# Tuning a minibinder against a SUKH-4 family immunity protein

The surface this binder covers is a patchwork of strand edges, short loops, one face of an acid-rich helix and the greasy tail of the chain. It belongs to a SUKH-4 family immunity protein from an unclassified Streptomyces. The binder, 94 residues long, lays its second and third helices across it.

Target sequence: MARTVPGQEVHVRREARQAQGPPEACRSWLRVGYFPTAIAALNPADGRIYEFSHDGDGNPVLIHRNVESLVRSLIVLKKFCEEREENEDLDPQELRRRIEAFDDLPFAVERSEWNRMYEEIVDGIF

Starting binder: HLLTAAEARAEIARLYGEIQGLIAETERAFAAAPPGDETKRPHRVAFRPFTVRFRRKFREQLRKAGGREQLLRNLVGALRRQVSRYEDMLAIAQ

The predicted pose of the binder on its target:
């Protein structure tokens, strides 16, 4: 069973499964986790992580360089949320800076799940 | 037009009610799905913890705002964005 990250219900799974509902070229991709409104999948040809969202165009959105980046980002998120519980004035931009230190992809596309989580943190409802 | 504190509270109540309706409809859509439908299972698993966290954070933000006009307006904006978020979740569930 996938482990849930605090604050965002992201599951990281070990099982190899094809991404659901994608174009034919993406059918062999490995589903590695999911967000509430998106699926995260690994393209085995390039080792990168893509998001498929409900918005229906079917095109993958590149969100992580590799699995290591995804895992490190989830650890950063967990630590950031813990720190924010102790210091509610902690700047939400710090989350973005910490992740961008090793991967600039998660926040590069405005509609990515990472940007959605960021907005919720800014709004105080994450 | 800037909402007064009273107007913001009324809008907060309306938006929160709308979100609760979207949650209920999404729960019904997930319950209606065939038990073996793997395409929606990951989203169904993520949905309930997401709603639980949202409700807790909403109560915290509403209490923090009190009667402070700008904080109530900020919460109105946050809830409007959450309506869109829950509309997306319903679309997946259907």

Every structure and outcome here is computed, and none comes from a laboratory measurement. Each step makes one or two swaps in the parent sequence, meaning the best design so far, and is compared with that parent.

## Step 1: A46L

The prediction is that A46L greatly weakens binding. Binder Ala46, on helix 2, only grazes target Glu9 and His11. Leucine might seem a natural way to fill the gap, but the model can no longer place the binder reliably. Its shape may fit poorly here, though there are no dependable new contacts to show why. The swap is dropped.

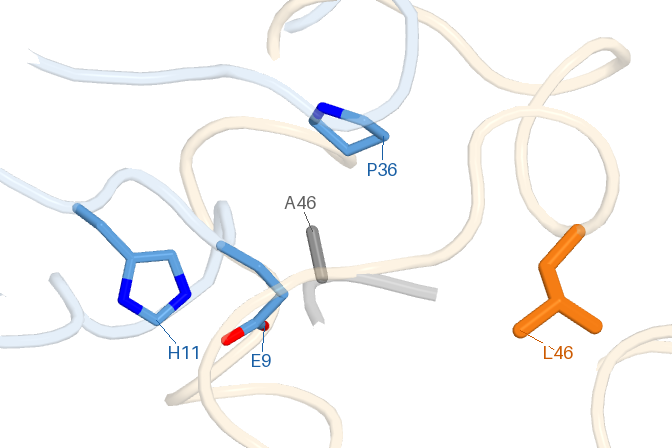
A46L, overlaid on the parent's pose near target Glu9, His11 and Pro36, with the old side chain in gray, the new one in orange and target residues in blue. Each close-up shows one of several predicted models, with close polar atoms joined by dashes; the description keeps to bonds found in a majority of the models.

## Step 2: H43F

In silico, the H43F variant's affinity falls far below the parent's. Binder His43, a turn earlier on helix 2, brushes target Phe35, Pro36, Ala38 and Ile39. These nonpolar neighbors look suited to phenylalanine, yet no trustworthy complex emerges. The light contacts of histidine do not explain so large a loss. His43 stays.

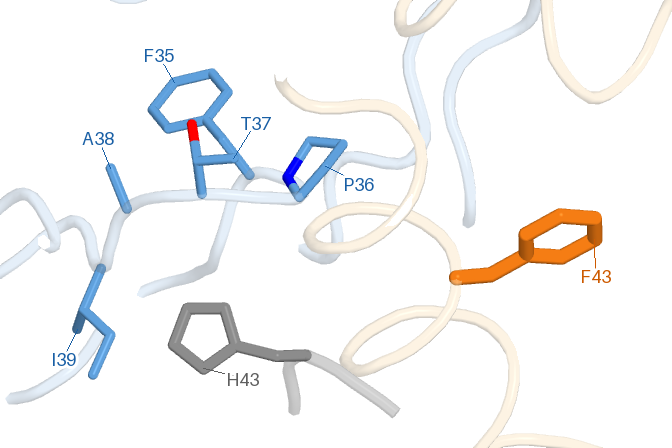
H43F, overlaid on the parent's pose beside target Phe35, Pro36, Ala38 and Ile39.

## Step 3: P49K

Modeled next is P49K, which appears to impair binding severely. Binder Pro49, on helix 2, rests against target Glu9. Lysine does too, but forms no salt bridge with it. On helix 3, binder Ala78 gains contact with target Ile125, while Arg85 and Asp88 lose their hydrogen bonds to target Thr37 and His54, and Met89 parts from Thr37. The long side chain may shift how the whole binder sits. Proline is retained.

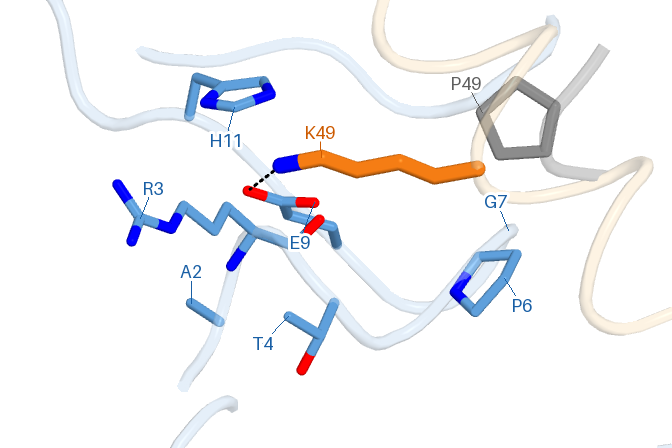
P49K, with target Gly7, Glu9 and His11 among the residues drawn.

## Step 4: I92K

Relative to the parent sequence, I92K is predicted to weaken the association sharply. Binder Ile92, near the end of helix 3, lies against target Thr37 and His54. With lysine, the binder's placement becomes uncertain. A flexible, charged chain is probably a poor substitute for a compact hydrophobic one against these loops, and the swap is discarded.

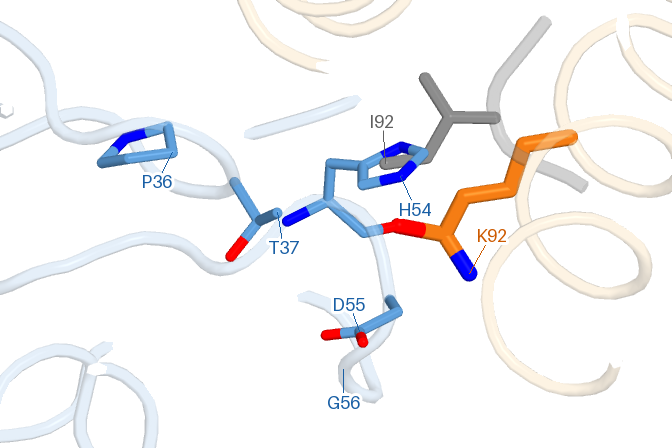
I92K next to target Pro36, Thr37 and His54.

## Step 5: K57F and D88Y

Following K57F and D88Y, the binder is expected to hold the target much more weakly. In the parent, Lys57 on helix 2 leans on target Ile125 and Phe126. Asp88 on helix 3 touches target Thr37, hydrogen-bonds to His54 and forms a salt bridge with Arg116.

The variant docks differently, with Phe57 against target Asp123 and Ile125, and Tyr88 against Tyr34 and Pro36. The original arrangement is lost, but this step cannot apportion the blame between the swaps. Neither is kept.

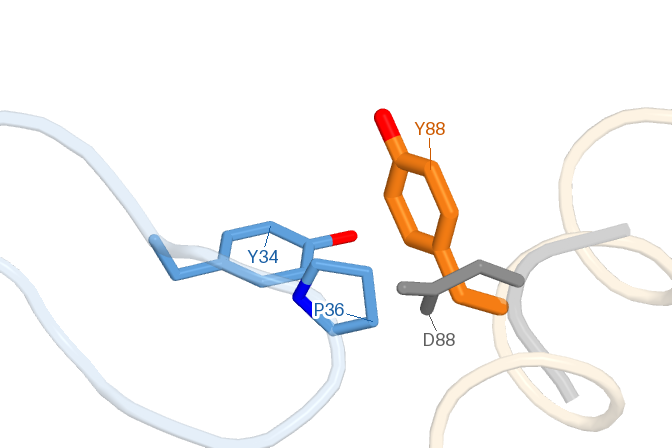
D88Y near target Tyr34 and Pro36, with the old binder overlaid on the new pose.

## Step 6: Q61T

The forecast is that Q61T weakens binding by a wide margin. Binder Gln61, farther along helix 2, reaches target Gly124 in the tail. The threonine variant has no convincing docked position. Threonine is shorter, and its branch close to the backbone is less favorable in a helix, so either reach or helix shape could be the cause. Gln61 remains.

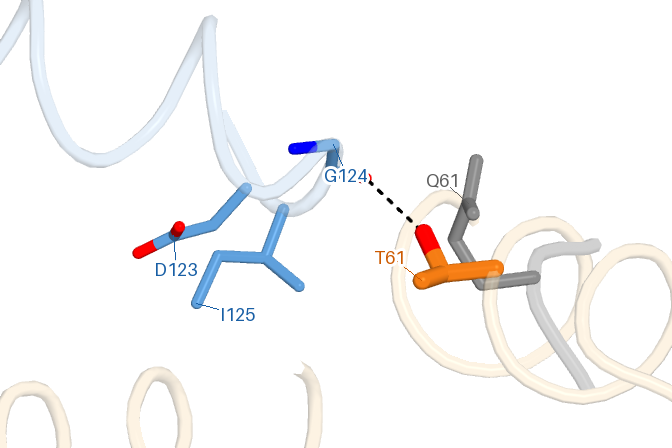
Q61T beside target Asp123, Gly124 and Ile125.

## Step 7: S84N

Computed affinity for the S84N variant drops far below the parent's. Binder Ser84, on helix 3, makes only glancing contact with target Arg116, yet asparagine leaves the model unsure where the binder belongs. So slight a contact does not account for the result. The parent keeps its serine.

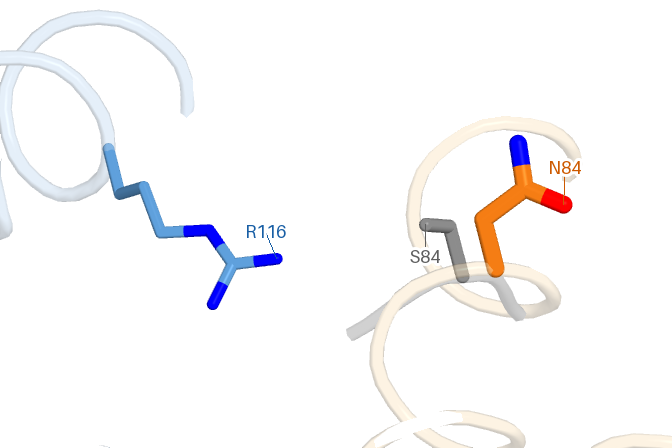
S84N, overlaid on the parent's pose near target Arg116.

## Step 8: D88F

When D88F is modeled, it appears to impair binding heavily. Phenylalanine cannot reproduce binder Asp88's hydrogen bond to target His54 or its salt bridge with Arg116, and no reliable complex forms. Lost polar contacts could be responsible, or a rigid ring may not fit beside target Thr37. This swap changes charge and shape together, so it cannot distinguish the two. It is set aside.

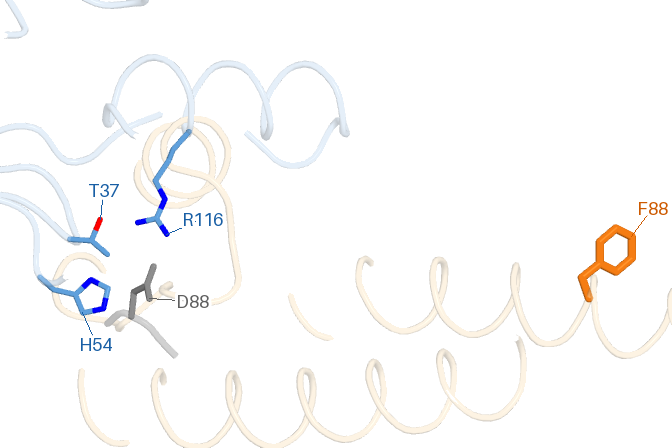
D88F, overlaid on the parent's pose among target Thr37, His54 and Arg116.

## Step 9: K57T

Compared with the parent, K57T greatly weakens the predicted association, and the docking is left unresolved. Lysine is more than a charge: the carbon chain of binder Lys57 supplies a nonpolar surface for target Ile125 and Phe126. Threonine probably cannot reach far enough to do the same. Lys57 stays.

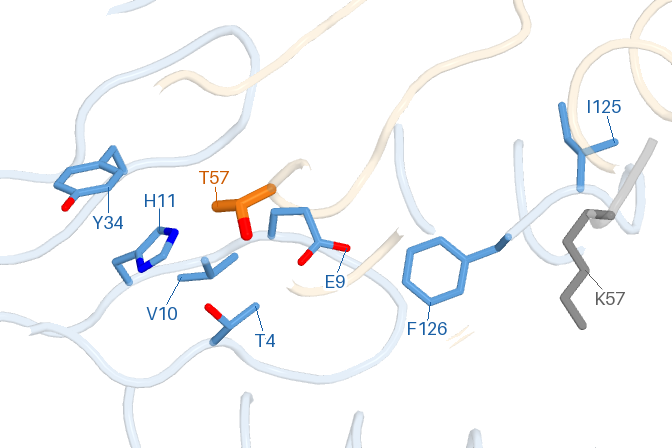
K57T, overlaid on the parent's pose, with target Ile125 and Phe126 among the residues drawn.

## Step 10: P49A

With P49A, the binder is predicted to bind more strongly. Alanine keeps the contact with target Glu9, and the gains appear elsewhere. Binder Phe50 meets target Glu120, Arg56 forms a salt bridge with Glu85, and Ala78 touches Ile125.

Proline lacks the backbone hydrogen that helices use for bonding, so alanine may let helix 2 settle better. Lysine also removed the proline and fared badly, which suggests that the replacement must be small as well. P49A joins the parent sequence.

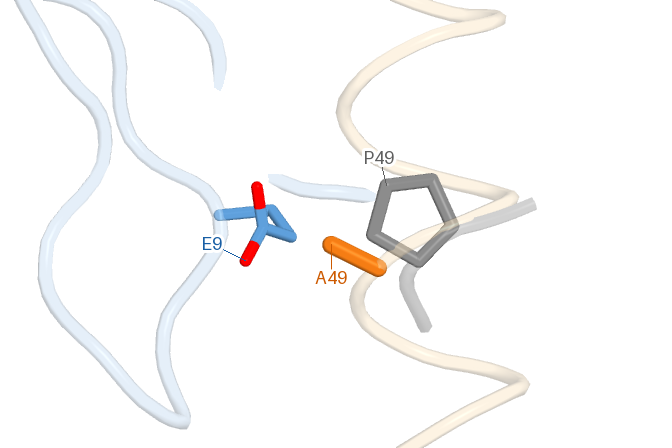
P49A next to target Glu9.

## Step 11: R85W

R85W is expected to weaken binding drastically. Binder Arg85, on helix 3, hydrogen-bonds to target Thr37 and forms salt bridges with Glu113 and Glu120. It also lies against target Arg116, a like charge that the nearby acids probably offset. Tryptophan cannot supply those salt bridges, and the binder adopts another pose, with the new ring against target Tyr34, Phe35 and Pro36. The swap is dropped.

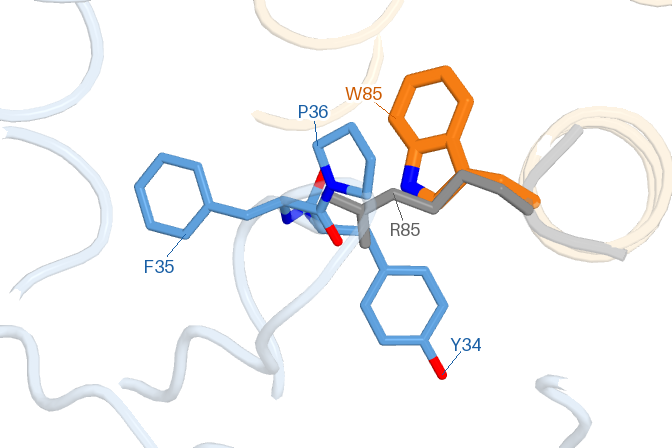
R85W near target Tyr34, Phe35 and Pro36, with the old binder overlaid on the new pose.

## Step 12: R53K

In silico, the R53K variant's affinity declines steeply. Binder Arg53, on helix 2, touches target Gly7 and Phe126 and hydrogen-bonds to the backbone of Gly7. Lysine keeps the charge and touches the same residues, but loses the hydrogen bond. Arginine's longer reach and broad, flat tip seem to matter beyond its charge. Arg53 is retained.

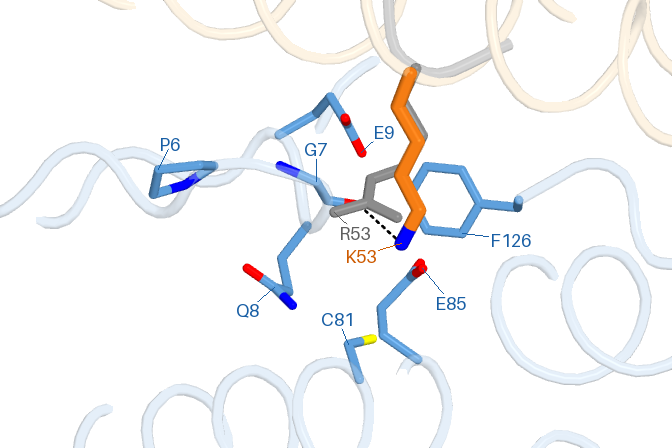
R53K among target Gly7, Glu9, Glu85 and Phe126.

## Step 13: R85Y

The modeled effect of R85Y is a severe loss of binding, with no dependable placement on the target. Tyrosine can hydrogen-bond, but it cannot replace binder Arg85's salt bridges with target Glu113 and Glu120. Together with the tryptophan result, this suggests that the site wants a positive charge on a long arm. Arg85 stays.

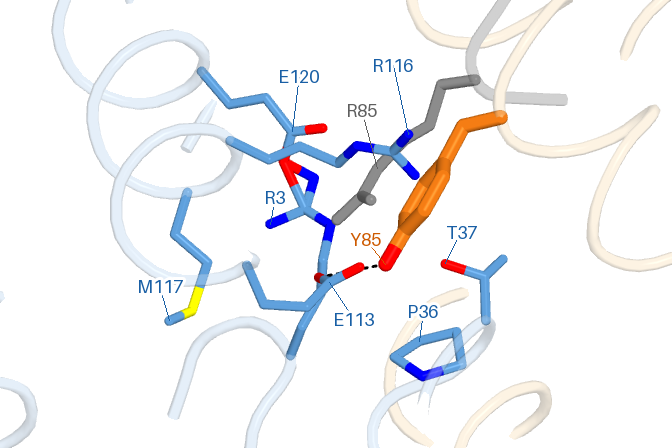
R85Y near target Thr37, Glu113, Arg116 and Glu120.

## Step 14: P42H

Relative to the parent sequence, P42H strengthens the predicted association. Binder Pro42, early in helix 2, sits against target Arg13 and Tyr34, both on strands. Histidine preserves that packing and adds a hydrogen bond to Arg13. Nearby, binder Thr39 gains a hydrogen bond to target Arg31, although Arg53 no longer nestles against Gly7. A ring that can both pack and accept a hydrogen bond plausibly suits this mixed patch. P42H is carried forward.

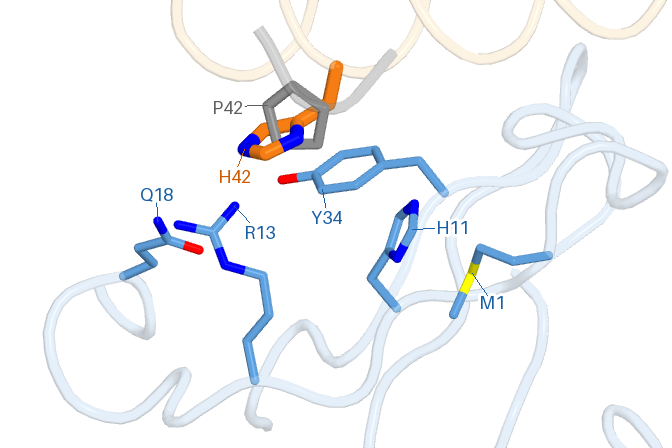
P42H beside target His11, Arg13 and Tyr34.

## Step 15: F50M and I92V

Following F50M and I92V, modeled binding is weaker. Binder Phe50, on helix 2, spans target Pro36 and Glu120, whereas methionine keeps only Pro36. Val92 still meets target Thr37 and His54, as isoleucine did, but neighboring binder Ala91 loses His54. A salt bridge gained between binder Arg53 and target Glu9 does not make up the difference. Thinner packing at either site could explain the decline, and neither swap is kept.

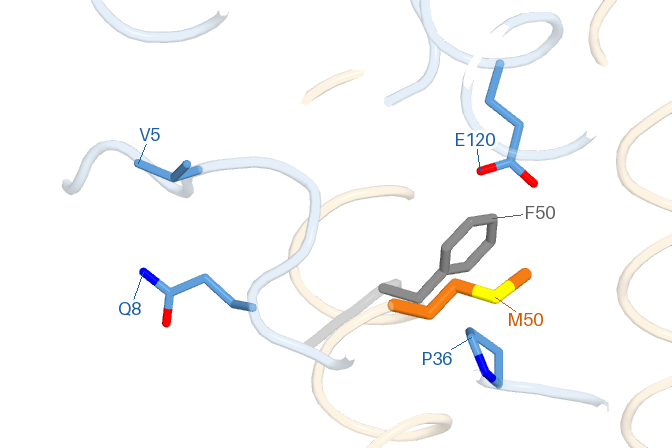
F50M near target Gln8, Pro36 and Glu120.

## Step 16: A46I and S84T

The prediction is that A46I and S84T together strengthen binding. In the current parent, binder Ala46 only skims target Tyr34, Phe35 and Pro36. Isoleucine fits firmly against these and also against Glu9 and His11. Ser84 has no consistent target contact, and Thr84 just brushes Arg116. Binder Arg81 also gains packing with target Glu119, and Arg85 with Pro36.

The contacts point toward Ile46, but neither swap is tested alone. The contrast with leucine in step 1 may reflect isoleucine's different branching, or the changes since made at binder positions 42, 49 and 84. Both swaps enter the parent sequence.

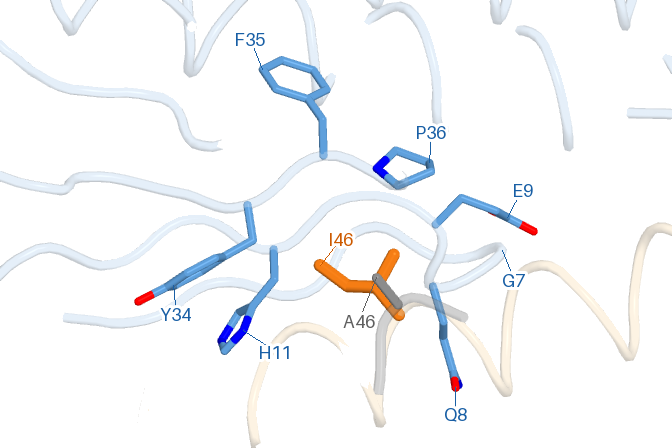
A46I among target Glu9, His11, Tyr34, Phe35 and Pro36.

## Step 17: D88M

Computed affinity for the D88M variant is about level with the parent's. Binder Asp88 now touches target Thr37 and His54 and forms a salt bridge with Arg116. Methionine gives up His54 and the salt bridge, but lies against Thr37 and Arg116, while binder Arg85 gains packing with Glu120.

A negative charge therefore seems dispensable here, at least in this parent. The earlier trouble with phenylalanine may owe more to its rigid bulk. With no clear gain, Asp88 stays.

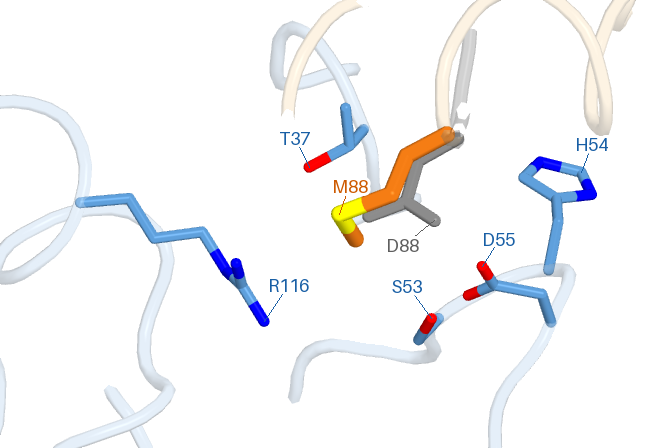
D88M among target Thr37, His54 and Arg116.

## The final design

The best design overall comes from step 16 and carries P42H, A46I, P49A and S84T. It is predicted to bind far better than the starting binder, with a confidently modeled interface.

Final binder: HLLTAAEARAEIARLYGEIQGLIAETERAFAAAPPGDETKRHHRVIFRAFTVRFRRKFREQLRKAGGREQLLRNLVGALRRQVTRYEDMLAIAQ

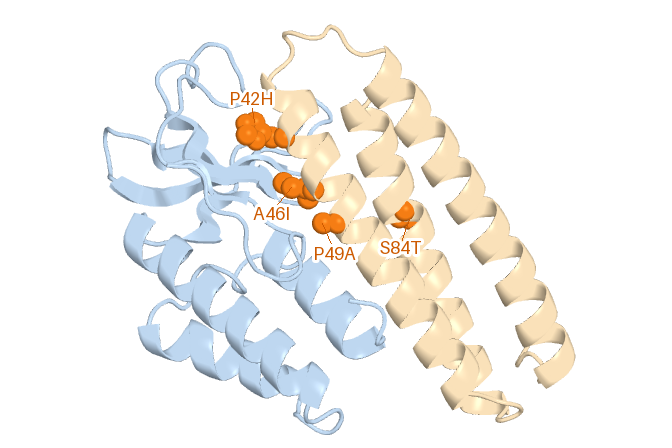
The whole final complex, with the target in pale blue, the binder in pale orange and the side chains that differ from the start as orange spheres.

## What this target wants from a binder

On binder helix 2, the predictions favor histidine at 42 to bond with target Arg13, and a small, helix-friendly alanine at 49. Isoleucine at 46, introduced alongside threonine at 84, covers the patch around target Tyr34 to Pro36, and Phe50 continues that packing. Long basic side chains suit 53 and 57: in the final model, Arg53 and Lys57 both lie against target Phe126 and pair with Glu85, and Arg53 also pairs with Glu9. His43 and Gln61 are best left as they are.

On helix 3, the predictions favor arginine at 85, linking target Thr37, Glu113 and Glu120, and hydrophobic isoleucine at 92 against Thr37 and His54. Position 88 accepts either aspartate or a flexible methionine.

They disfavor new aromatic rings at binder positions 43, 85 and 88, lysine at 49, 53 or 92, and threonine at 57 or 61. Leucine at 46 and asparagine at 84 also fare badly in the starting design, so even a lightly engaged position can be sensitive to the exact side chain.